# Mutating a nanobody against the head-tail adaptor protein

The target, head-tail adaptor protein: MRTGLLRDTIAIYRTEIIQDDFGGTTNHHRLLTTTRANVGYKTGAREVVCDELVYTYQVTFEVWQYVKIQEHTDYIMYKDKKYRVLSVIPVPAQQKKVIETELINE

The starting nanobody, numbered sequentially: QVQLVESGGGLVQPGGRLRLSCAASGFTFSLAYMQWYRQSPGTERELVAAIEAGGGYTDYGDSVKGRFTISRDNAKTTVYLEMNSLKPEDTATYYCSAAYPTHDYWGRGTQVTVSS

Folding the sequences together gives this model.
């Protein structure tokens, strides 16, 4: 039964760094693929930064093992929000990966 | 403006076969996750088949596994559903769906009727 219930649509993007002739750099964002995922939410951590309360939210995306994603160059878009990849944890017995992410406020 | 246009539906006898096509435009087809759904009157829309962007992973609903085959042609921006050994229970409106990049898009559907 393939009921991993991968009901949500996510897009995986890669940031490619392009260096110009003047030593400057630019980021190029390329869509790698669209896939289905199971989305899980973790309790957000509250932090005080410069006397302000700041929330961080961590989200997990469970995808099939074939989905390619890299921790340092790739990010996930889900429902118009951008998520930084924190870790990619293979779960080979279930033919899945668990991608731990945090929301990026833009 | 994303467009998904299904074709190939019709009336067929039990045990027959049909091939559905879904022509896509308005997005980068080779990066989209493509699906076929179906719906009979009075029922919820159900997944029939899915194919990942690269074409290497496919999935099927239990009731059609072994009888239906999904495929895609990225050069023609078209996804196909080959339906064999059709049963009256396969009678439904069949919808093409594209996930790209974070939204789901739907075609208008094509009718498949399996009856004597």
């Amino acid at each position: 039964m393939r009921t991993g219930l991968l009901r949500d649509t996510i897009a995986i993007y890669r940031t490619e760094i392009i260096q110009d002739d003047f030593g400057g750099t630019t980021n190029h964002h390329r869509l790698l693929t669209t896939t289905r995922a199971n989305v899980g939410y973790k309790t957000g951590a509250r932090e005080v930064v410069c006397d302000e309360l700041v929330y961080t939210y961590q989200v997990t995306f469970e995808v099939w093992q074939y989905v390619k994603i890299q921790e340092h160059t790739d990010y996930i878009m889900y429902k118009d929000k951008k998520y930084r990849v924190l870790s990619v944890i293979p779960v080979p017995a279930q033919q899945k990966k668990v991608i731990e992410t945090e929301l990026i406020n833009e | 403006q994303v467009q998904l246009v299904e074709s190939g539906g019709g009336l067929v006898q039990p045990g027959g076969r049909l091939r559905l096509s879904c022509a896509a435009s308005g997005f980068t087809f080779s990066l989209a996750y493509m699906q076929w759904y179906r719906q009979s009157p009075g029922t919820e829309r159900e997944l029939v088949a899915a194919i990942e962007a690269g074409g290497g992973y496919t999935d099927y609903g239990d009731s059609v596994k072994g009888r239906f085959t999904i495929s895609r042609d990225n050069a023609k921006t078209t996804v196909y559903l080959e339906m064999n050994s059709l049963k009256p229970e396969d009678t439904a409106t069949y919808y093409c769906s594209a996930a790209y990049p974070t939204h789901d898009y739907w075609g208008r559907g094509t009718q498949v009727t399996v009856s004597s």

Every structure here, like every gain, loss or tie in binding, was computed rather than measured.

## 1. Y33P, D59Y and D104E

Predicted affinity following Y33P, D59Y and D104E turned out lower. In CDR3, Asp104 had formed a hydrogen bond with target Thr9 and a salt bridge with target Arg36; the longer glutamate kept neither. Binder Leu31 also lost a hydrogen bond to target Thr34.

Pro33 retained the tyrosine's partners, and Tyr59 reached target Leu5, but this and other new contacts apparently could not compensate. The starting design remained the template, the base for further mutations.

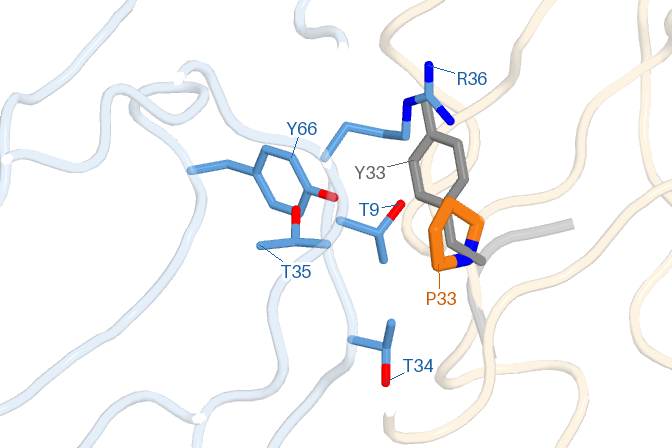
Y33P (old side chain gray, new orange) with target Thr9, Thr34, Thr35, Arg36 and Tyr66 in blue. Dashes in these pictures mark polar contacts in a single prediction; the text follows the consensus of the predictions, so the two can differ.

## 2. D59A

For D59A, computed affinity showed a steep decline from the template. Asp59, in CDR2, had no stable target contact, yet the alanine candidate could not be placed reliably. The contacts did not explain this loss.

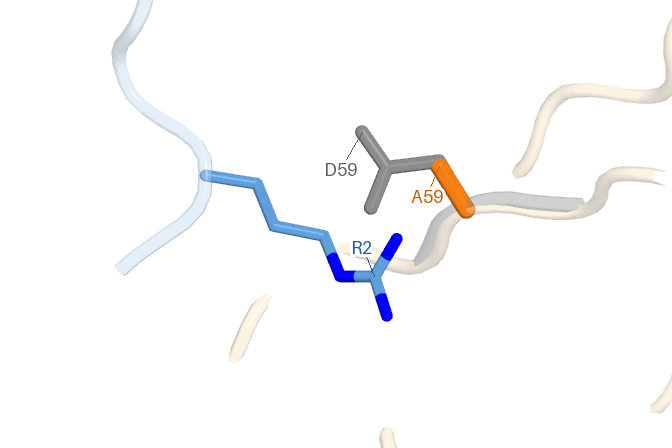
D59A overlaid on the template's pose, with target Arg2.

## 3. Y33G, Y57N and D59N

With Y33G, Y57N and D59N, modelled binding went far down. Tyr33 in CDR1 had rested on target Thr34, Thr35 and Arg36, and Tyr57 in CDR2 on target Trp64 and Tyr66. No dependable complex emerged, plausibly because both rings were gone, although Asn59 may have contributed.

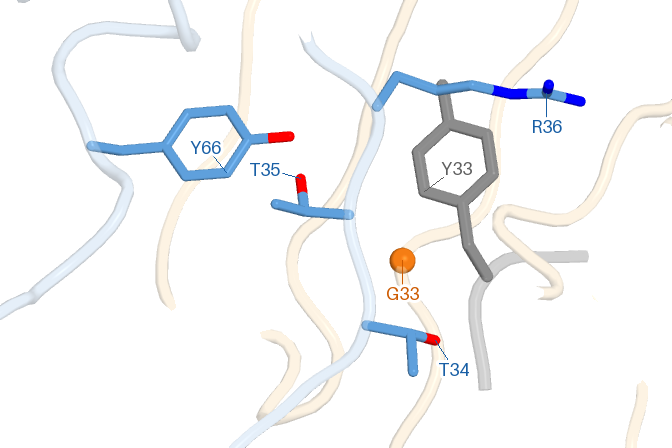
Y33G with target Thr34, Thr35, Arg36 and Tyr66.

## 4. Y57G

The binder was altered by Y57G, and its predicted grip loosened. The tyrosine had lain against target Trp64 and Tyr66, whereas glycine only grazed Tyr66. New hydrogen bonds from binder Gln35 and Glu52 seemingly did not repay the lost aromatic packing.

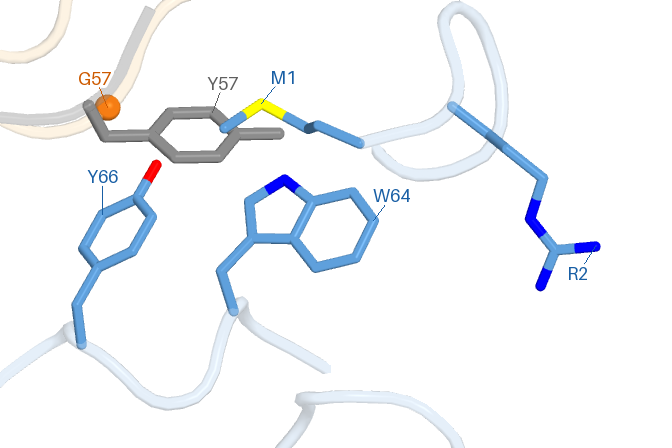
Y57G with target Trp64 and Tyr66.

## 5. A53S, Y57F and T58I

Under A53S, Y57F and T58I, all in CDR2, expected binding was essentially unaffected. Phe57 still met target Trp64 and Tyr66, suggesting that the hydroxyl was dispensable. Ser53 gained a hydrogen bond to target Thr33, binder Leu31 lost one to target Thr34, and Ile58 found no lasting partner. The template stayed.

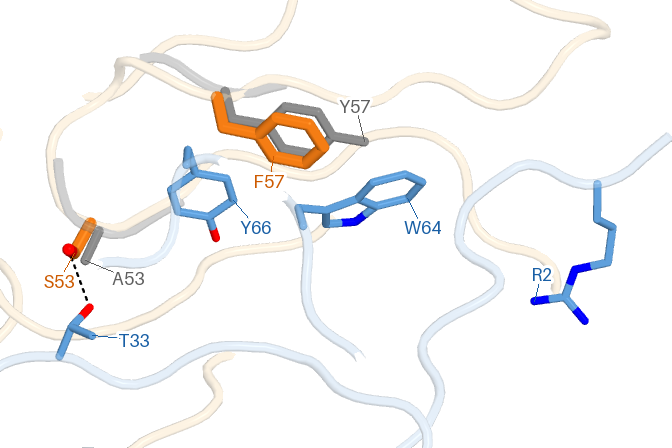
Y57F and A53S with target Thr33, Trp64 and Tyr66.

## 6. E52S and A99P

The prediction for E52S and A99P was that binding was sharply down. Binder Glu52 had leaned on target Tyr66, and binder Ala99 on target Thr9; the candidate's placement was uncertain. Serine's shorter reach or proline's constraint on the CDR3 backbone could have been responsible.

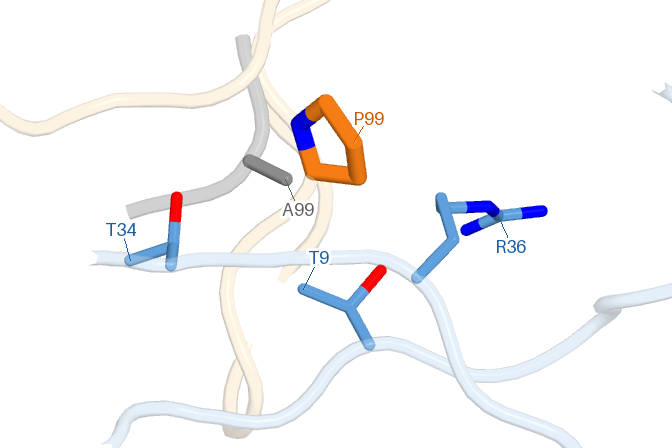
A99P with target Thr9, Thr34 and Arg36.

## 7. L31F, Y33M and Q35S

Computed affinity following L31F, Y33M and Q35S turned out much lower. Binder Leu31 had touched the target's own Leu31 and bonded through its backbone to target Thr34. Binder Tyr33 had covered the same strand, while Gln35 skimmed target Arg36. Changing these CDR1 residues together left no convincing complex and no identifiable culprit.

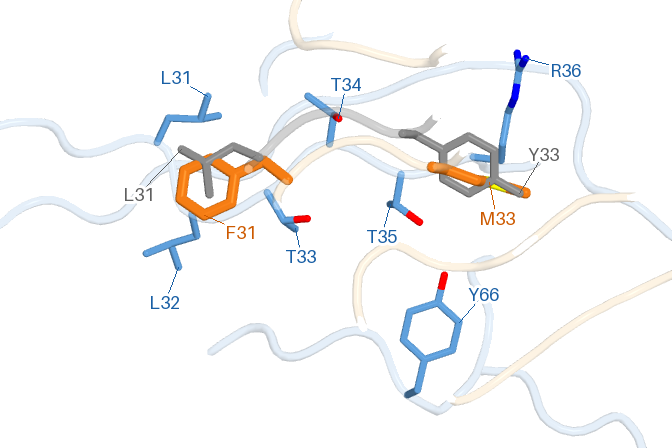
Y33M and L31F with the target strand from Leu31 to Arg36.

## 8. P101A and T102I

For P101A and T102I, predicted affinity improved over the template. In CDR3, Ala101 gave up proline's packing on target Leu31 but kept the backbone hydrogen bond to target Thr34. Ile102 held threonine's contact with target Met77 and extended to Asp80, while binder Tyr33 slipped off target Thr34.

A larger nonpolar side chain probably suited the methionine, although neither mutation was tested alone. This candidate became the template.

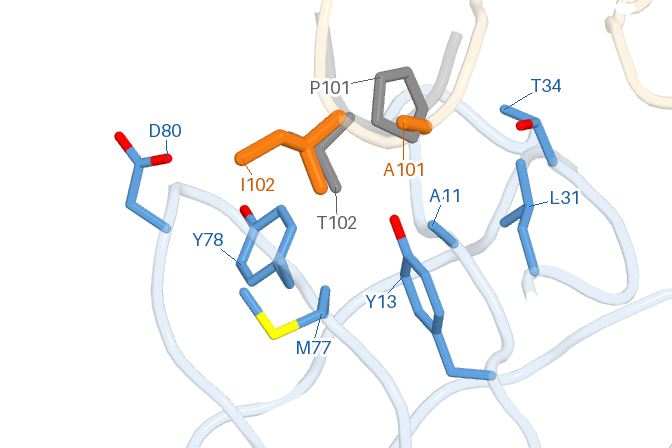
P101A and T102I with target Leu31, Thr34, Met77 and Asp80.

## 9. Y33F, Y57G and D59A

With Y33F, Y57G and D59A, modelled binding went up. Phe33 kept target Thr35 and Arg36 and added Leu6 and Trp64. Gly57 largely released the target's aromatic pair, but binder Ala59 and Glu52 now pressed on target Trp64, and framework Leu47 met target Thr3.

Y57G and D59A had each hurt alone in the starting design, so their effects appeared to depend on context. Perhaps shedding a hydroxyl, a ring and a charge let the binder repack around the tryptophan. All three mutations were carried forward.

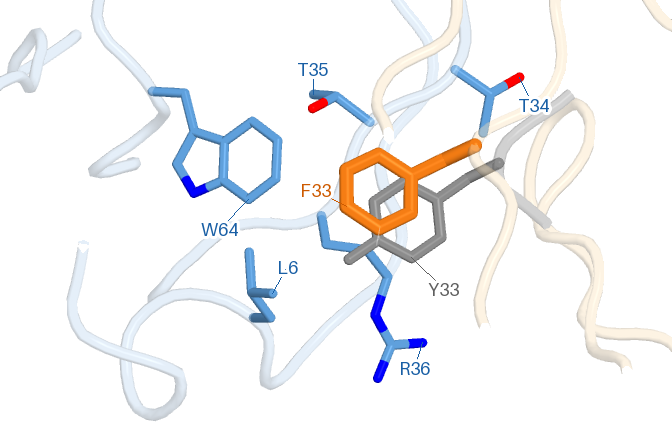
Y33F with target Leu6, Thr35, Arg36 and Trp64.

## 10. A32I, F33L and I51L

The binder was altered by A32I, F33L and I51L, and its expected grip loosened greatly, leaving no trustworthy structure. Binder Ala32 and Ile51 had only brushed the target, whereas Phe33 had spanned target Leu6, Thr35, Arg36 and Trp64. Leucine may have filled that space poorly, or Ile32 may have crowded CDR1.

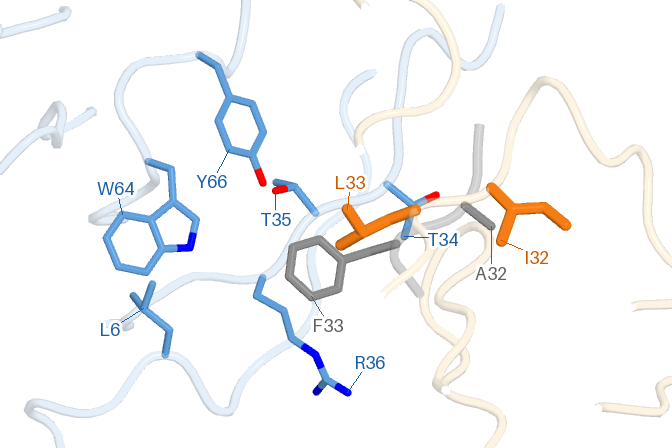
F33L and A32I with target Leu6, Thr34, Arg36 and Trp64.

## 11. G56R and D104R

Under G56R and D104R, predicted binding was far worse, and the binder's position was unresolved. Gly56 in CDR2 had scarcely reached target Tyr66, but Asp104 had paired with target Arg36. Reversing that charge probably turned attraction into repulsion, though the effect of Arg56 could not be separated.

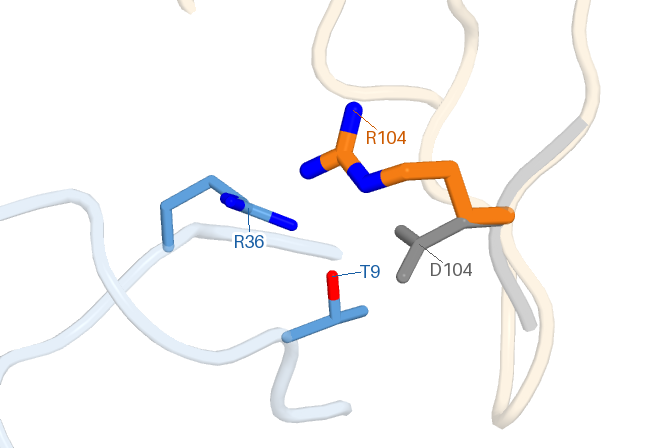
D104R overlaid on the template's pose, with target Thr9 and Arg36.

## 12. G57V

The call for G57V was that computed binding was down. Valine restored packing against target Trp64 and Tyr66, which glycine had merely skirted, but binder Phe33 lost target Leu6. In this template, bulk at position 57 may have disturbed a more valuable fit nearby.

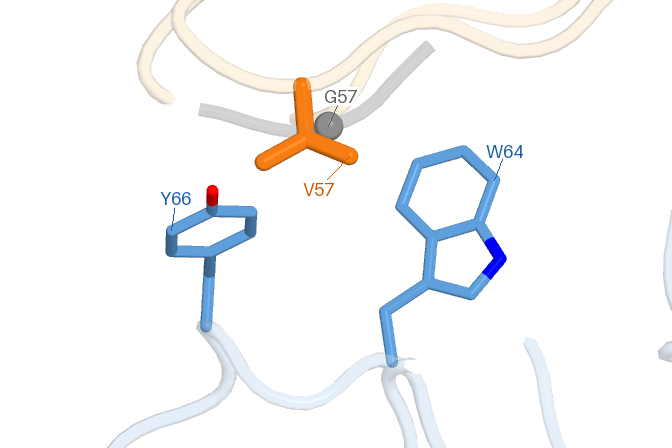
G57V with target Trp64 and Tyr66.

## 13. A53Y, T58I and A99F

Modelled affinity following A53Y, T58I and A99F turned out far lower, with no reliable arrangement. Binder Ala53 and Thr58 had made only glancing contacts, while Ala99 sat against target Thr9. T58I had been tolerated in candidate 5, so crowding by either new ring seemed the likelier cause.

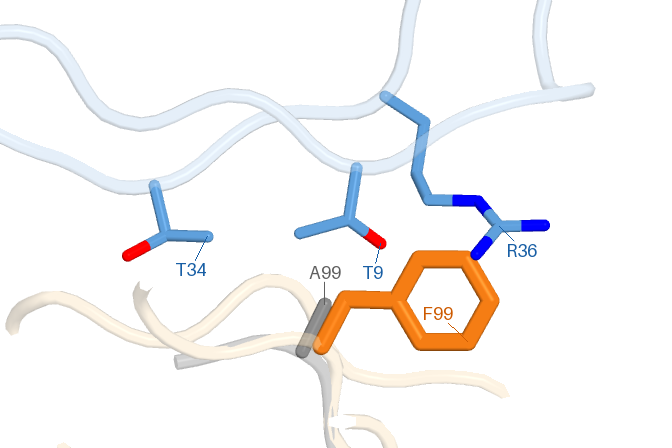
A99F overlaid on the template's pose, with target Thr9, Thr34 and Arg36.

## 14. F33Y

For F33Y, predicted affinity declined heavily from the template. Tyrosine kept target Arg36 but lost Leu6, Thr35 and Trp64. Binder Glu52 and Ala59 also left the tryptophan, and Leu47 left target Thr3.

This reversion isolated the importance of Phe33. The hydroxyl, accommodated in the starting design, presumably lacked room or a polar partner in the repacked interface.

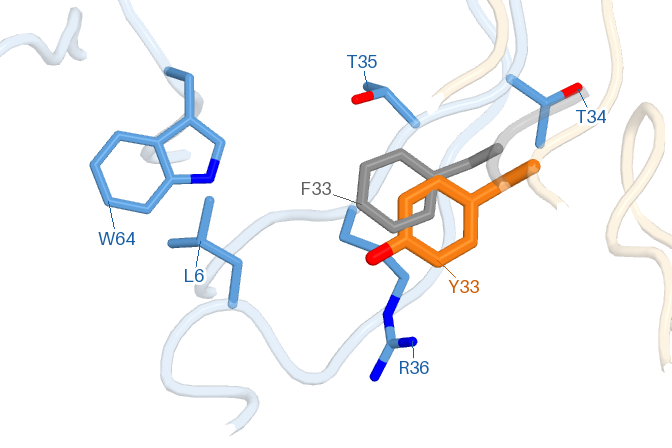
F33Y with target Leu6, Thr35, Arg36 and Trp64.

## 15. A59D, A99V and I102T

With A59D, A99V and I102T, expected binding dropped steeply, and no credible complex formed. The replaced residues had packed on target Trp64, on Thr9, and on Met77 and Asp80, respectively. Charge beside the tryptophan, branching at position 99 or reduced nonpolar surface at 102 could each have hurt.

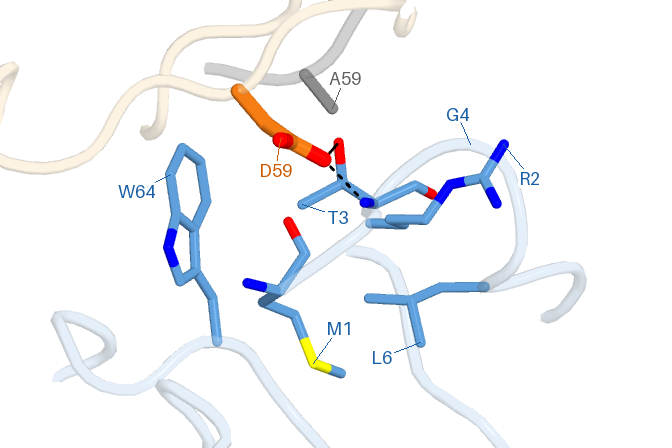
A59D with target Met1, Thr3, Leu6 and Trp64.

## 16. T58R

The binder was altered by T58R, and its computed grip stayed about as it was. Threonine had lightly touched target Trp64, and arginine added only a faint contact with target Met1. This side chain seemed to matter little, and the template kept Thr58.

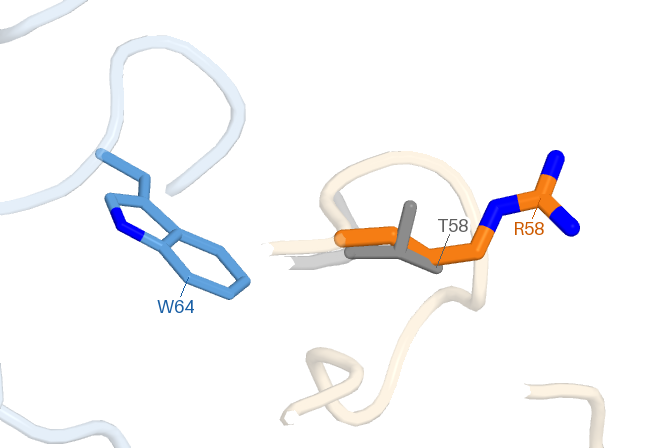
T58R with target Trp64.

## 17. L31F

Under L31F, modelled binding was much worse. Phenylalanine retained target Leu31 and the backbone-to-backbone bond with target Thr34, but lost a further hydrogen bond to Thr34 and the packing on target Thr33. Binder Phe33 lost target Leu6, although Ala59 gained target Thr3. The larger ring probably shifted CDR1 against the strand.

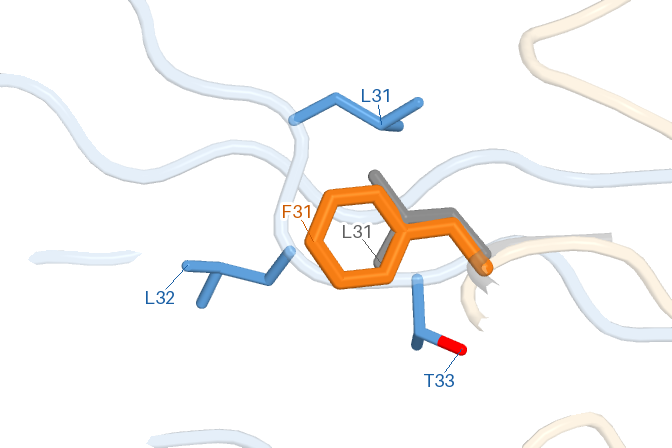
L31F with target Leu31, Leu32 and Thr33.

## 18. D104T

The prediction for D104T was that binding was far down, with no settled placement. Neutral threonine could not replace aspartate's salt bridge to target Arg36, and may also have missed target Thr9. Together with candidates 1 and 11, this suggested that both charge and reach mattered.

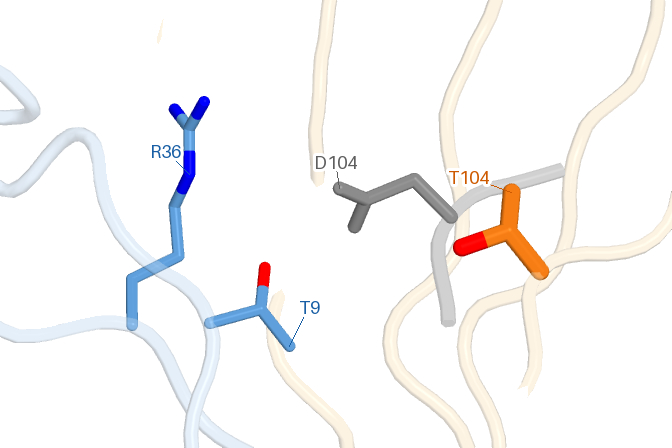
D104T with target Thr9 and Arg36.

## 19. G56L

Predicted affinity following G56L turned out higher. Leucine packed against target Tyr66, which glycine had hardly touched, and binder Thr58 gained a backbone-to-backbone hydrogen bond with target Met1. Covering the aromatic ring with a nonpolar side chain plausibly steadied CDR2. The mutation was kept.

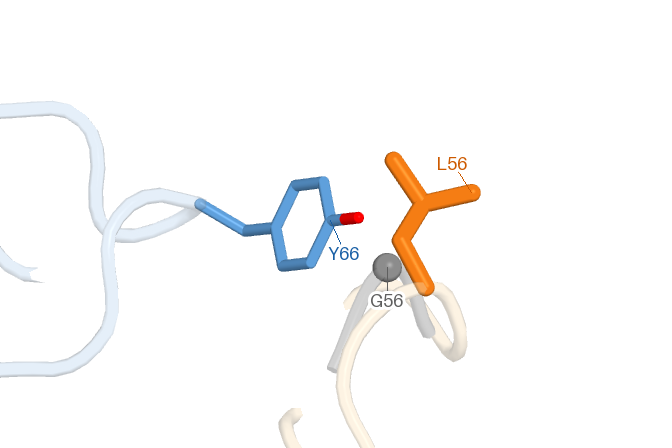
G56L with target Tyr66.

## What the predictions favored

Candidate 19 was the best overall, with far better predicted binding than the start. It carried Y33F, G56L, Y57G, D59A, P101A and T102I.

Its sequence: QVQLVESGGGLVQPGGRLRLSCAASGFTFSLAFMQWYRQSPGTERELVAAIEAGGLGTAYGDSVKGRFTISRDNAKTTVYLEMNSLKPEDTATYYCSAAYAIHDYWGRGTQVTVSS

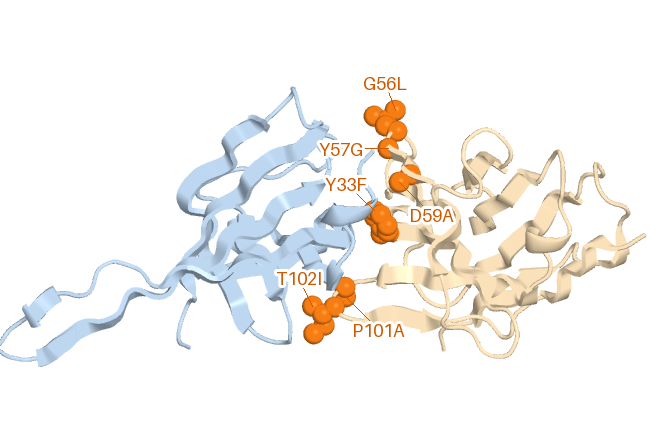
The final complex, with the target pale blue, the binder pale orange and side chains changed from the start as orange spheres.

The predictions favored polar anchors surrounded by closely fitted nonpolar groups. Binder Asp104 held target Thr9 and Arg36, while the backbones of binder Leu31 and Ala101 bonded to target Thr34. Single mutations supported leucine at binder position 31, phenylalanine at 33 against target Leu6 and Trp64, and leucine at 56 over target Tyr66. Ala59 beside target Trp64 and Ile102 on target Met77 were favored only as parts of combinations.

In the repacked interface, the models argued against a hydroxyl on binder Phe33, a ring at 31, valine in place of Gly57 and the loss of Asp104. Position 99 seemed best left as alanine, although it was never changed alone.